The target is a winged helix-turn-helix transcriptional regulator from Micrococcales.

Target sequence: MRKAVAKTIDSCTLEVAMAVLGGIWKLTILKHLLAETRRFGELGRLMPNITPRMLSRQLRELEEDGIVVRKVYHQVPPKVEYSVSGFARTLAPLVSDIERWGESYRTEFAAEPETGPGADPETGPAADPRTTLGTAPPAPGTAAEPAPETSKESKADKID

Starting minibinder: PSKEEDRRAFEAFQRAYMELMAAYERYKESRGKDEEQEEIDEEIFLGAQWRYDQAAADYLARQ

In silico complex, binder last:
């Protein structure tokens, strides 16, 4: 485990959990790895706002904390895969619940309703995350497709 | 979406492949010896793999 985690081991158990899982990237990485084993580039496509350096750092921390397993396949070209550890499988319900809570927060505080006129916001416990998922963005796989919808040079410039 | 775009995608794919192979060789050379250098070489290798995967996907989508 990382030194930052070791410092919290005898603290409040919530502090331990935050030391291992905290930040804006690690739980999203875990969501994708709980779904299936992923390559580094695949994670990059699923998370287009993270840089390769940041993704590498997050994965190294998760590996060091025993949450993620990294495999390097010595082939041509080489392949690196990431998966969750056996222990980290216990995080599946937690990641699901945190994502659901995040959807509820977004629904409560995000954009005003399209129907706007005269609608009173409901104060009761009405937020069903599945009701709001019908307007969710396209799946990352379809959004990450390298179709020629952007300028032909933007992608190449980034790679170079 | 012409032959020019296909040519550029193929050249980007070739460059990304060569960068990946070079970064992989460097990473293998530093493993198990210099912990700080290994971390640097690992980040470069993983970044090269990311660029290779993206360039390969871009090129294959045009086929």
């Amino acid at each position: 485990m990382r030194k930052a985690v070791a410092k919290t081991i005898d603290s409040c158990t919530l502090e331990v959990a935050m030391a291992v899982l905290g930040g804006i990237w690690k739980l999203t990485i875990l969501k994708h790895l709980l779904a299936e084993t992923r390559r580094f580039g695949e994670l990059g496509r699923l998370m287009p706002n993270i840089t390769p350096r940041m993704l590498s750092r997050q994965l190294r921390e998760l590996e060091e904390d025993g949450i993620v397993v990294r495999k390097v396949y010595h082939q041509v070209p080489p392949k690196v895969e990431y998966s969750v550890s056996g222990f980290a499988r216990t995080l599946a319900p937690l990641v699901s619940d945190i994502e659901r809570w995040g959807e509820s927060y977004r629904t409560e505080f995000a954009a005003e309703p399209e129907t706007g006129p005269g609608a009173d916001p409901e104060t009761g416990p009405a937020a069903d995350p599945r009701t709001t998922l019908g307007t969710a963005p396209p799946a990352p796989g379809t959004a990450a497709e390298p179709a020629p919808e952007t300028s032909k040079e933007s992608k190449a410039d980034k790679i170079d | 979406p012409s032959k020019e775009e296909d040519r550029r995608a193929f050249e980007a794919f070739q460059r990304a492949y060569m960068e990946l192979m070079a970064a992989y060789e460097r990473y293998k050379e530093s493993r198990g010896k210099d912990e700080e250098q290994e971390e640097i070489d690992e980040e470069i290798f993983l970044g090269a793999q990311w660029r290779y995967d993206q360039a390969a996907a871009d090129y294959l989508a045009r086929q």

All structures and binding outcomes here are predictions, with no experimental measurements behind them.

## Trial 1: Y17F

Here is what Y17F does to this binder: it leaves predicted affinity about the same. Tyr17, in the binder's first helix, rests against target Pro77. Phenylalanine keeps that contact and adds target Val76, suggesting that the hydroxyl is dispensable. The starting design remains the parent sequence, the best design so far, on which the next swap is made.

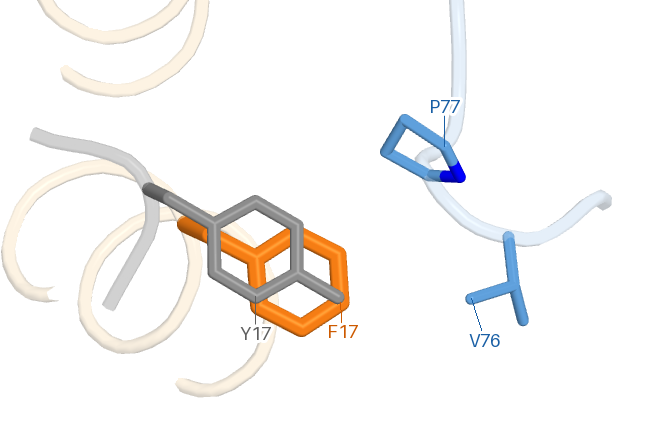
Y17F beside target Val76 and Pro77, with the old side chain gray, the new one orange and target residues blue. Here and below, any dashes link polar atoms that lie close in one sampled model; only those that persist from model to model count as bonds in the text.

## Trial 2: Y24E

Introduced into the parent sequence, Y24E impairs predicted binding. Tyr24, in the first helix, hydrogen-bonds to target His74 and lies against both His74 and Pro78. Glutamate preserves the hydrogen bond and the proline contact but loses the packing against histidine. The ring probably supplies something that new contacts elsewhere cannot replace, and Tyr24 stays.

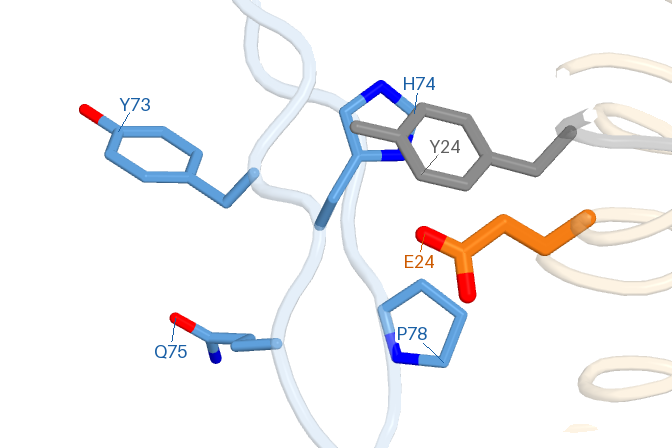
Y24E with target Tyr73, His74, Gln75 and Pro78.

## Trial 3: D6A

The prediction for D6A is roughly affinity-neutral. Neither aspartate nor alanine at this early position in the first helix makes lasting contact with the target, which may explain why the charge matters little. The swap is not kept.

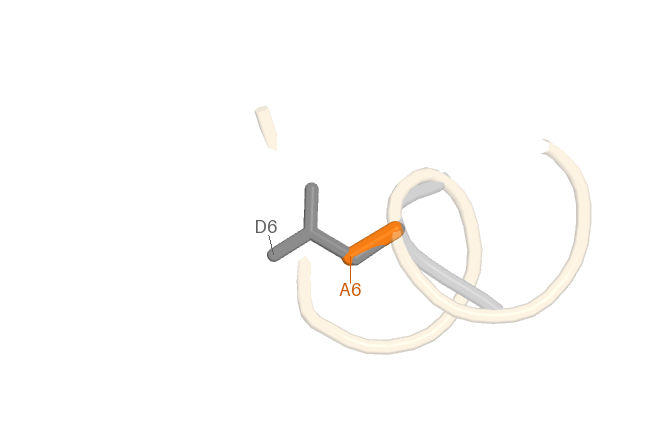
D6A, with the old binder overlaid on the new pose and no target residue near enough to draw.

## Trial 4: R62V

According to the structural model, R62V leaves binding essentially unaffected. Position 62, at the end of the binder's second helix, has no stable target partner with either side chain. The pose shifts and binder Glu39 gains a salt bridge to target Arg60, without evident benefit. The parent sequence stands.

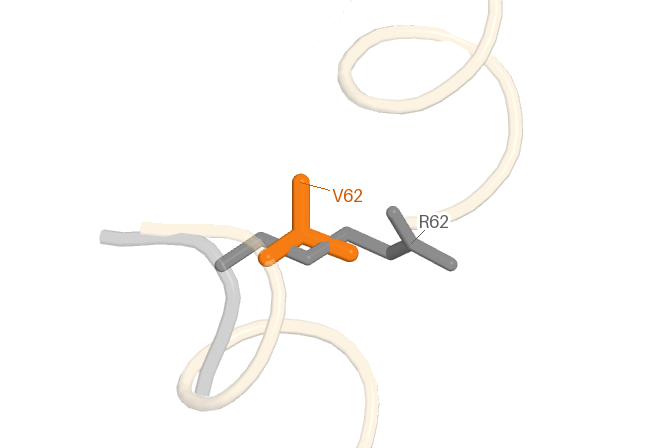
R62V, with the old binder overlaid on the new pose and no target residue in drawing range.

## Trial 5: E42D

In this binder, E42D raises predicted affinity greatly. Both acids form a salt bridge from the second helix to target Arg70, but aspartate is one methylene shorter. The binder shifts, bringing its Phe45 against target Val72, although its Arg31 also approaches the like-charged Arg70. A plausible reading is that the shorter bridge lets the helix sit more snugly. Asp42 enters the parent sequence.

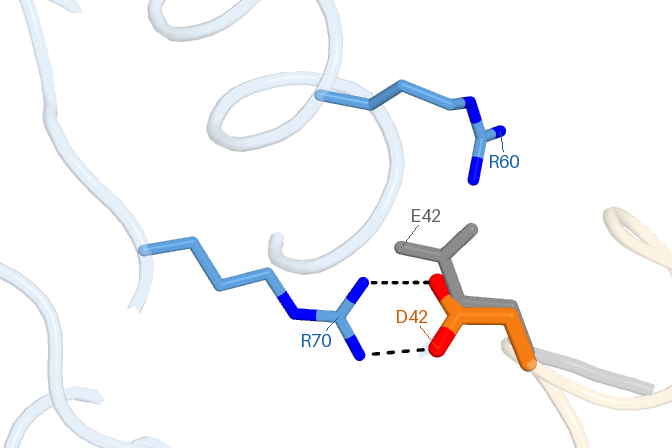
E42D with target Arg60 and Arg70.

## Trial 6: D53R

Made in the parent sequence, the D53R swap severely impairs modelled binding. Asp53, in the second helix, forms a salt bridge with target Arg39. The variant has no reliably predicted placement, so its contacts cannot be read. Repulsion between the two arginines is a likely cause, and Asp53 is retained.

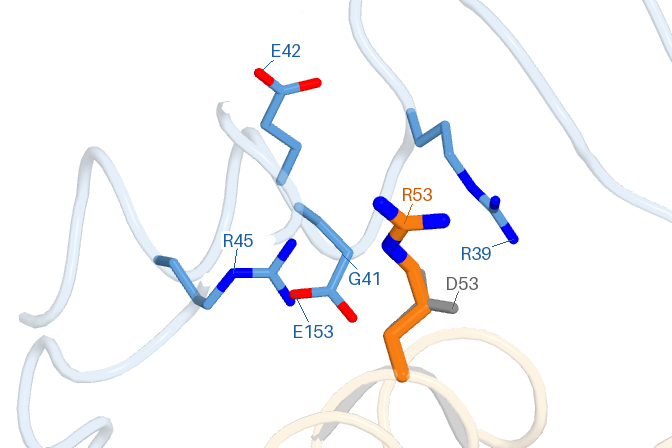
D53R laid onto the earlier design's pose, near target Arg39, Gly41, Glu42 and Arg45.

## Trial 7: Y27W

Y27W is computed to be about affinity-neutral. Tyr27, in the first helix, touches target Val72, and the larger tryptophan reaches His74 as well. Binder Phe45 meanwhile loses Val72, while one attractive and one repulsive charge pairing appear elsewhere. These changes may cancel, and the swap is set aside.

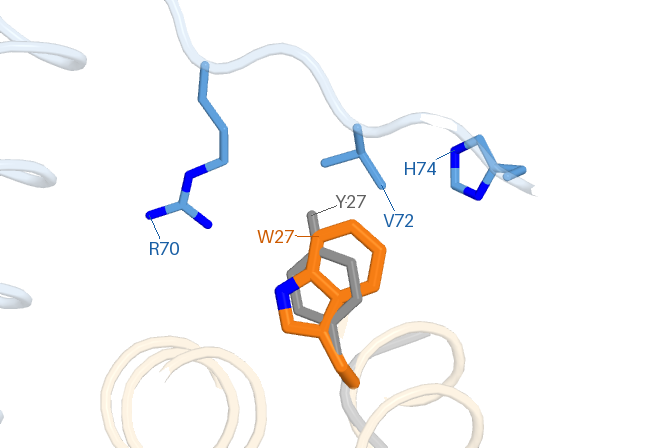
Y27W near target Arg70, Val72 and His74, with the old binder overlaid on the new pose.

## Trial 8: Q49N

In the model, Q49N has little effect on binding. Gln49, in the second helix, only grazes target Arg39, Pro78, Lys79 and Val80 in the parent sequence, and the shorter asparagine still brushes the last three. Such light contact probably leaves little to lose. Gln49 stays.

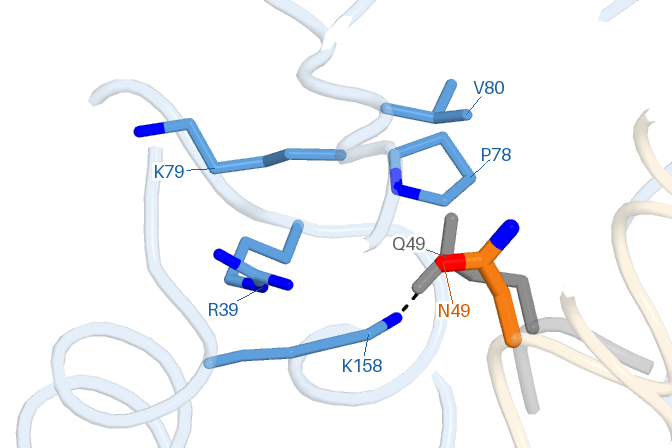
Q49N with target Arg39, Pro78, Lys79 and Val80.

## Trial 9: L60H

L60H keeps this binder's predicted affinity about where it was. Leu60, late in the second helix, has no consistent target contact, whereas histidine meets Thr132 in a target loop. The added contact seems to be worth little, and the parent sequence is unchanged.

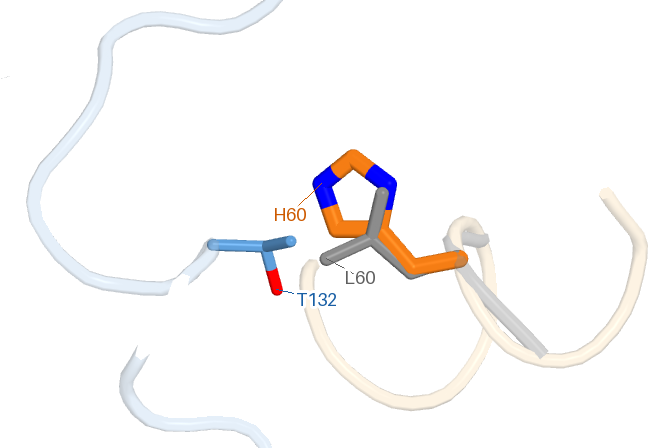
L60H beside target Thr132, with the old binder overlaid on the new pose.

## Trial 10: L60W

Swapped into the parent sequence, L60W does not appreciably alter predicted binding. Tryptophan reaches target Pro138 where leucine has no steady partner. This proline-rich stretch of the target may be too mobile to reward contact from either histidine or tryptophan. Leu60 remains.

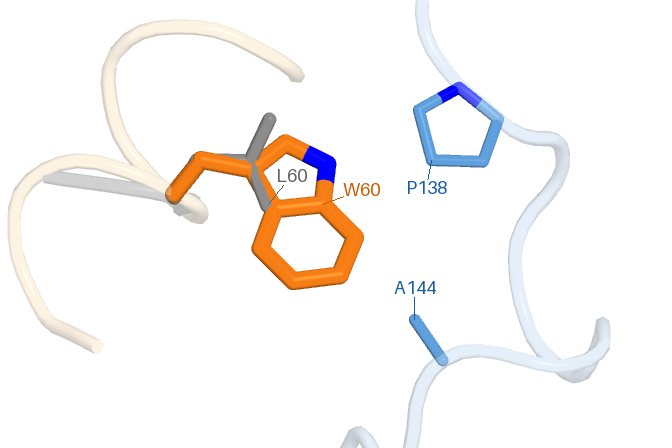
L60W near target Pro138 and Ala144, with the old binder overlaid on the new pose.

## Trial 11: D42N

The prediction for D42N is affinity-reducing. Asparagine is about the size of aspartate but uncharged, so the salt bridge to target Arg70 becomes a hydrogen bond. A new hydrogen bond from binder Tyr27 to Arg70 does not make up the difference. Together with E42D, this suggests that both charge and short length matter, and Asp42 is kept.

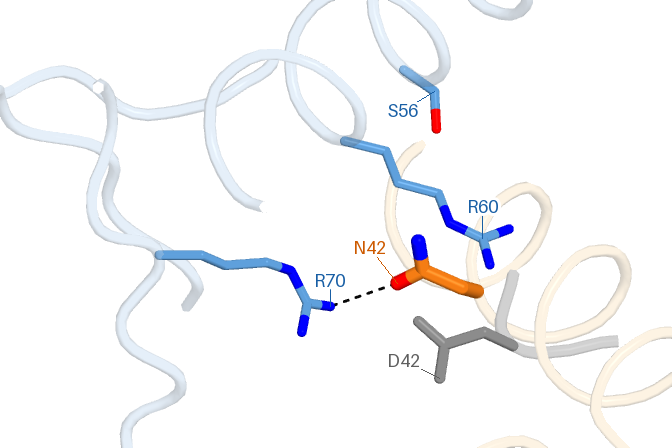
D42N with target Ser56, Arg60 and Arg70.

## Trial 12: F45Y

According to the structural model, F45Y decreases binding. Phe45, in the second helix, nestles against target Val72, Pro78 and Val80, whereas tyrosine only skims these and their neighbours. The nonpolar patch probably accommodates a hydroxyl poorly. The swap is dropped.

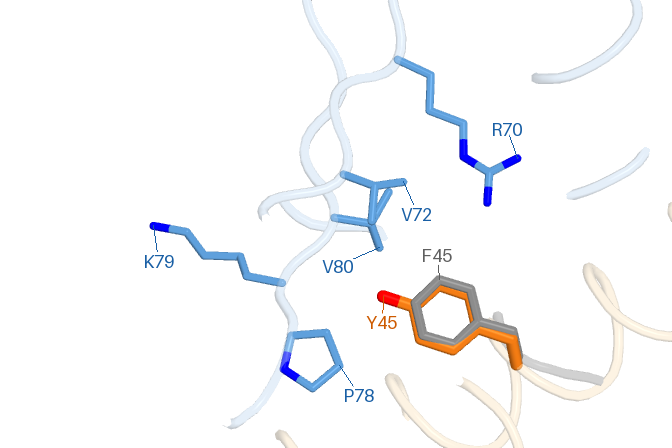
F45Y with target Arg70, Val72, Pro78, Lys79 and Val80.

## Trial 13: L46F

Here is what L46F does: it sharply lowers predicted affinity. Leu46, in the second helix, fits against target Phe40 and Val80. Phenylalanine also touches target Arg70 and Tyr82, but the binder moves, its Phe45 leaves target Val72, and its Glu35 nears target Glu64. Similar shifts are tolerated with Y27W, so crowding by the ring itself may be the larger problem. Leu46 stays.

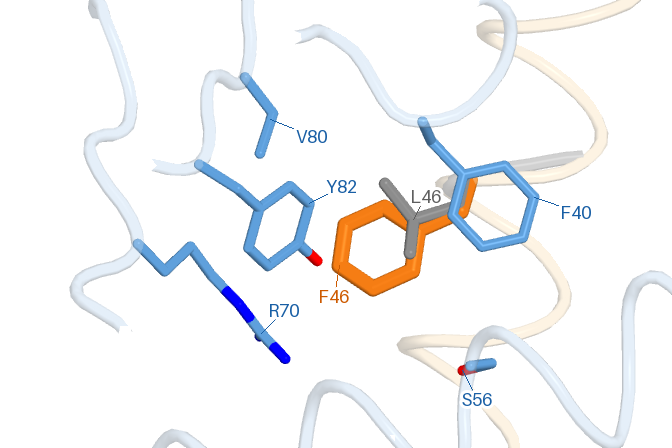
L46F among target Phe40, Arg70, Val80 and Tyr82, with the old binder overlaid on the new pose.

## Trial 14: A56Q

Placed in the parent sequence, A56Q makes little difference to expected binding. Neither alanine nor the longer glutamine engages the target steadily from this second-helix position, and the pose holds. The swap is not carried forward.

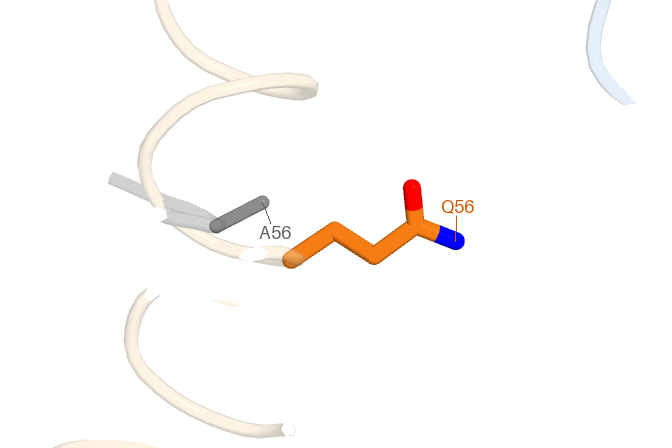
A56Q, with no target residue close enough to draw.

## Trial 15: F45L

F45L is computed to be strongly affinity-reducing. Leucine keeps target Val80 but loses Val72 and Pro78, and closer contact from binder Gln49 to target Lys79 and Val80 does not compensate. Taken with F45Y, this suggests that the site needs a side chain that is both broad and nonpolar. Phe45 is retained.

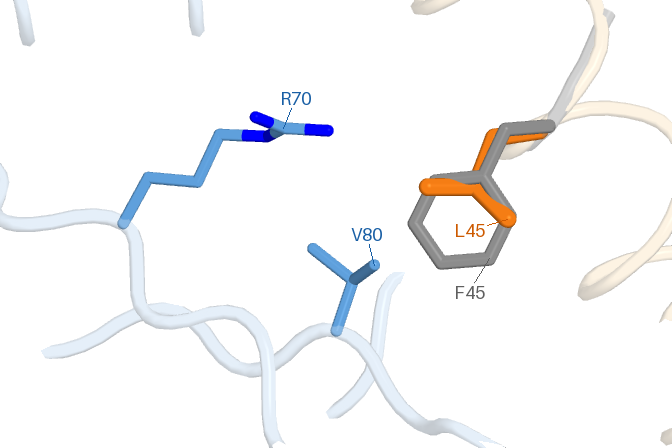
F45L near target Arg70 and Val80, with the old binder overlaid on the new pose.

## Trial 16: Q54N

In the structural model, Q54N increases binding. Gln54, in the second helix, makes only glancing contact with target Arg45, while asparagine lies against it and forms a hydrogen bond. As the pose adjusts, binder Tyr17, Gln49 and Trp50 gain packing against target Pro140, Val80 and Thr51, respectively, and binder Arg31 moves away from target Arg70. The shorter amide appears better placed, and Asn54 joins the parent sequence.

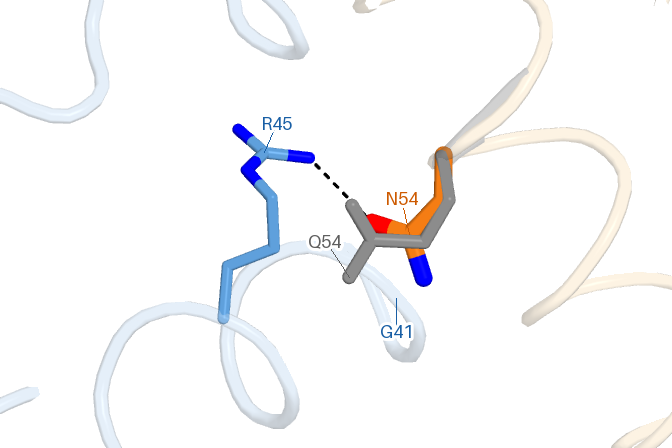
Q54N beside target Gly41 and Arg45, with the old binder overlaid on the new pose.

## Trial 17: Y17F

Applied to the updated binder, Y17F again leaves predicted affinity about the same. The ring keeps target Pro77 and trades Pro140 for Val76. Binder Asp42 loses a salt bridge to target Arg60 at no evident net cost, hinting that this pairing is secondary. Tyr17 stays.

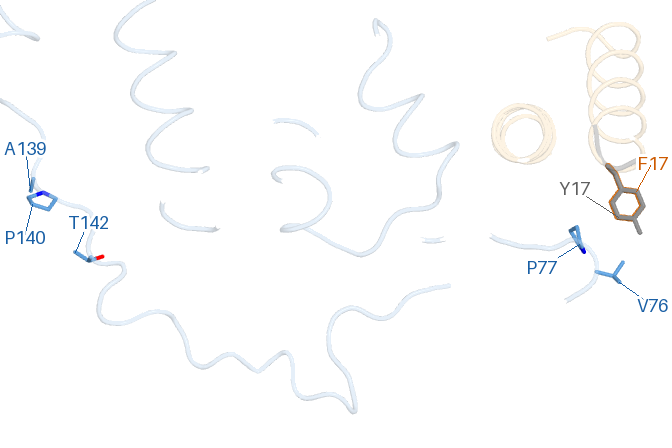
Y17F with target Val76, Pro77, Ala139 and Pro140.

## Trial 18: R31L

Introduced into the parent sequence, R31L impairs predicted binding. Position 31 lies in a binder loop, and neither residue holds a target contact, so local contacts do not explain the result. The effect may be indirect: the pose shifts, and binder Tyr17, Gln49 and Asn54 lose packing against target Pro140, Val80 and Arg45, respectively. Arg31 is kept.

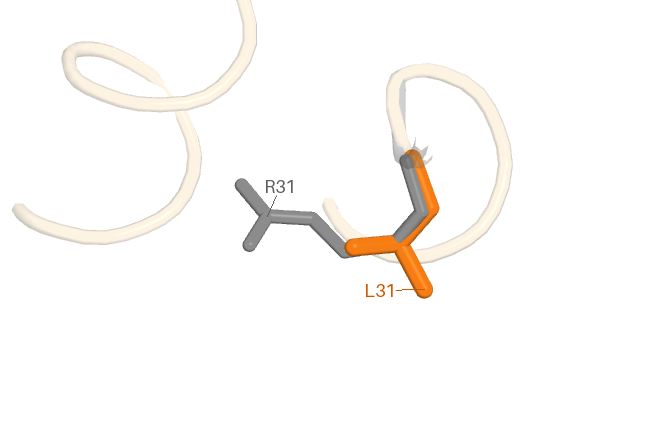
R31L, with the old binder overlaid on the new pose and no target residue near enough to show.

## What the predictions favor

The best design carries E42D/Q54N and is predicted to bind far better than the starting design, with a confidently modelled interface.

Final sequence: PSKEEDRRAFEAFQRAYMELMAAYERYKESRGKDEEQEEIDDEIFLGAQWRYDNAAADYLARQ

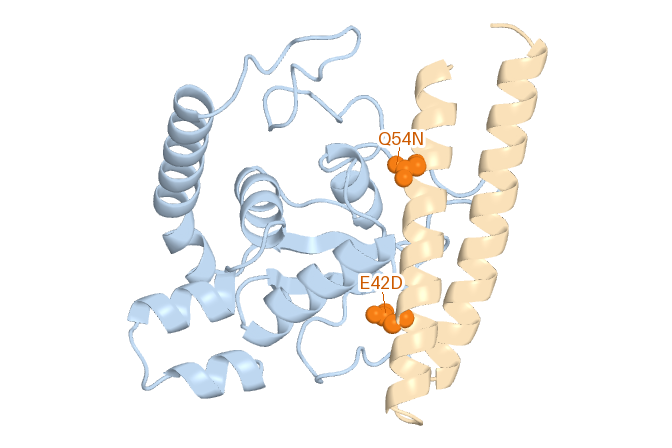
The final complex, with the target pale blue, the binder pale orange and the E42D/Q54N side chains as orange spheres.

The predictions favor a closely fitted nonpolar core on the binder's second helix. Phe45 spans target Val72, Pro78 and Val80, and Leu46 meets target Phe40 and Val80. Binder Trp50, though never varied, covers target Phe40 and residues around Pro52. On the first helix, the models favor Tyr24 against target His74 and Pro78, and accept either tyrosine or phenylalanine at position 17.

Around this core, the target's arginines are best met by short polar side chains: binder Asp42 for Arg70, Asp53 for Arg39 and Asn54 for Arg45. The predictions argue against neutralizing or lengthening Asp42, reversing the charge at 53, adding a hydroxyl to Phe45 or shrinking it, enlarging Leu46 to phenylalanine, and placing glutamate at 24 or leucine at 31. Extra contacts from binder positions 27 and 60 bring no predicted gain, so matching size and charge at the central positions appears to matter more than touching more of the target.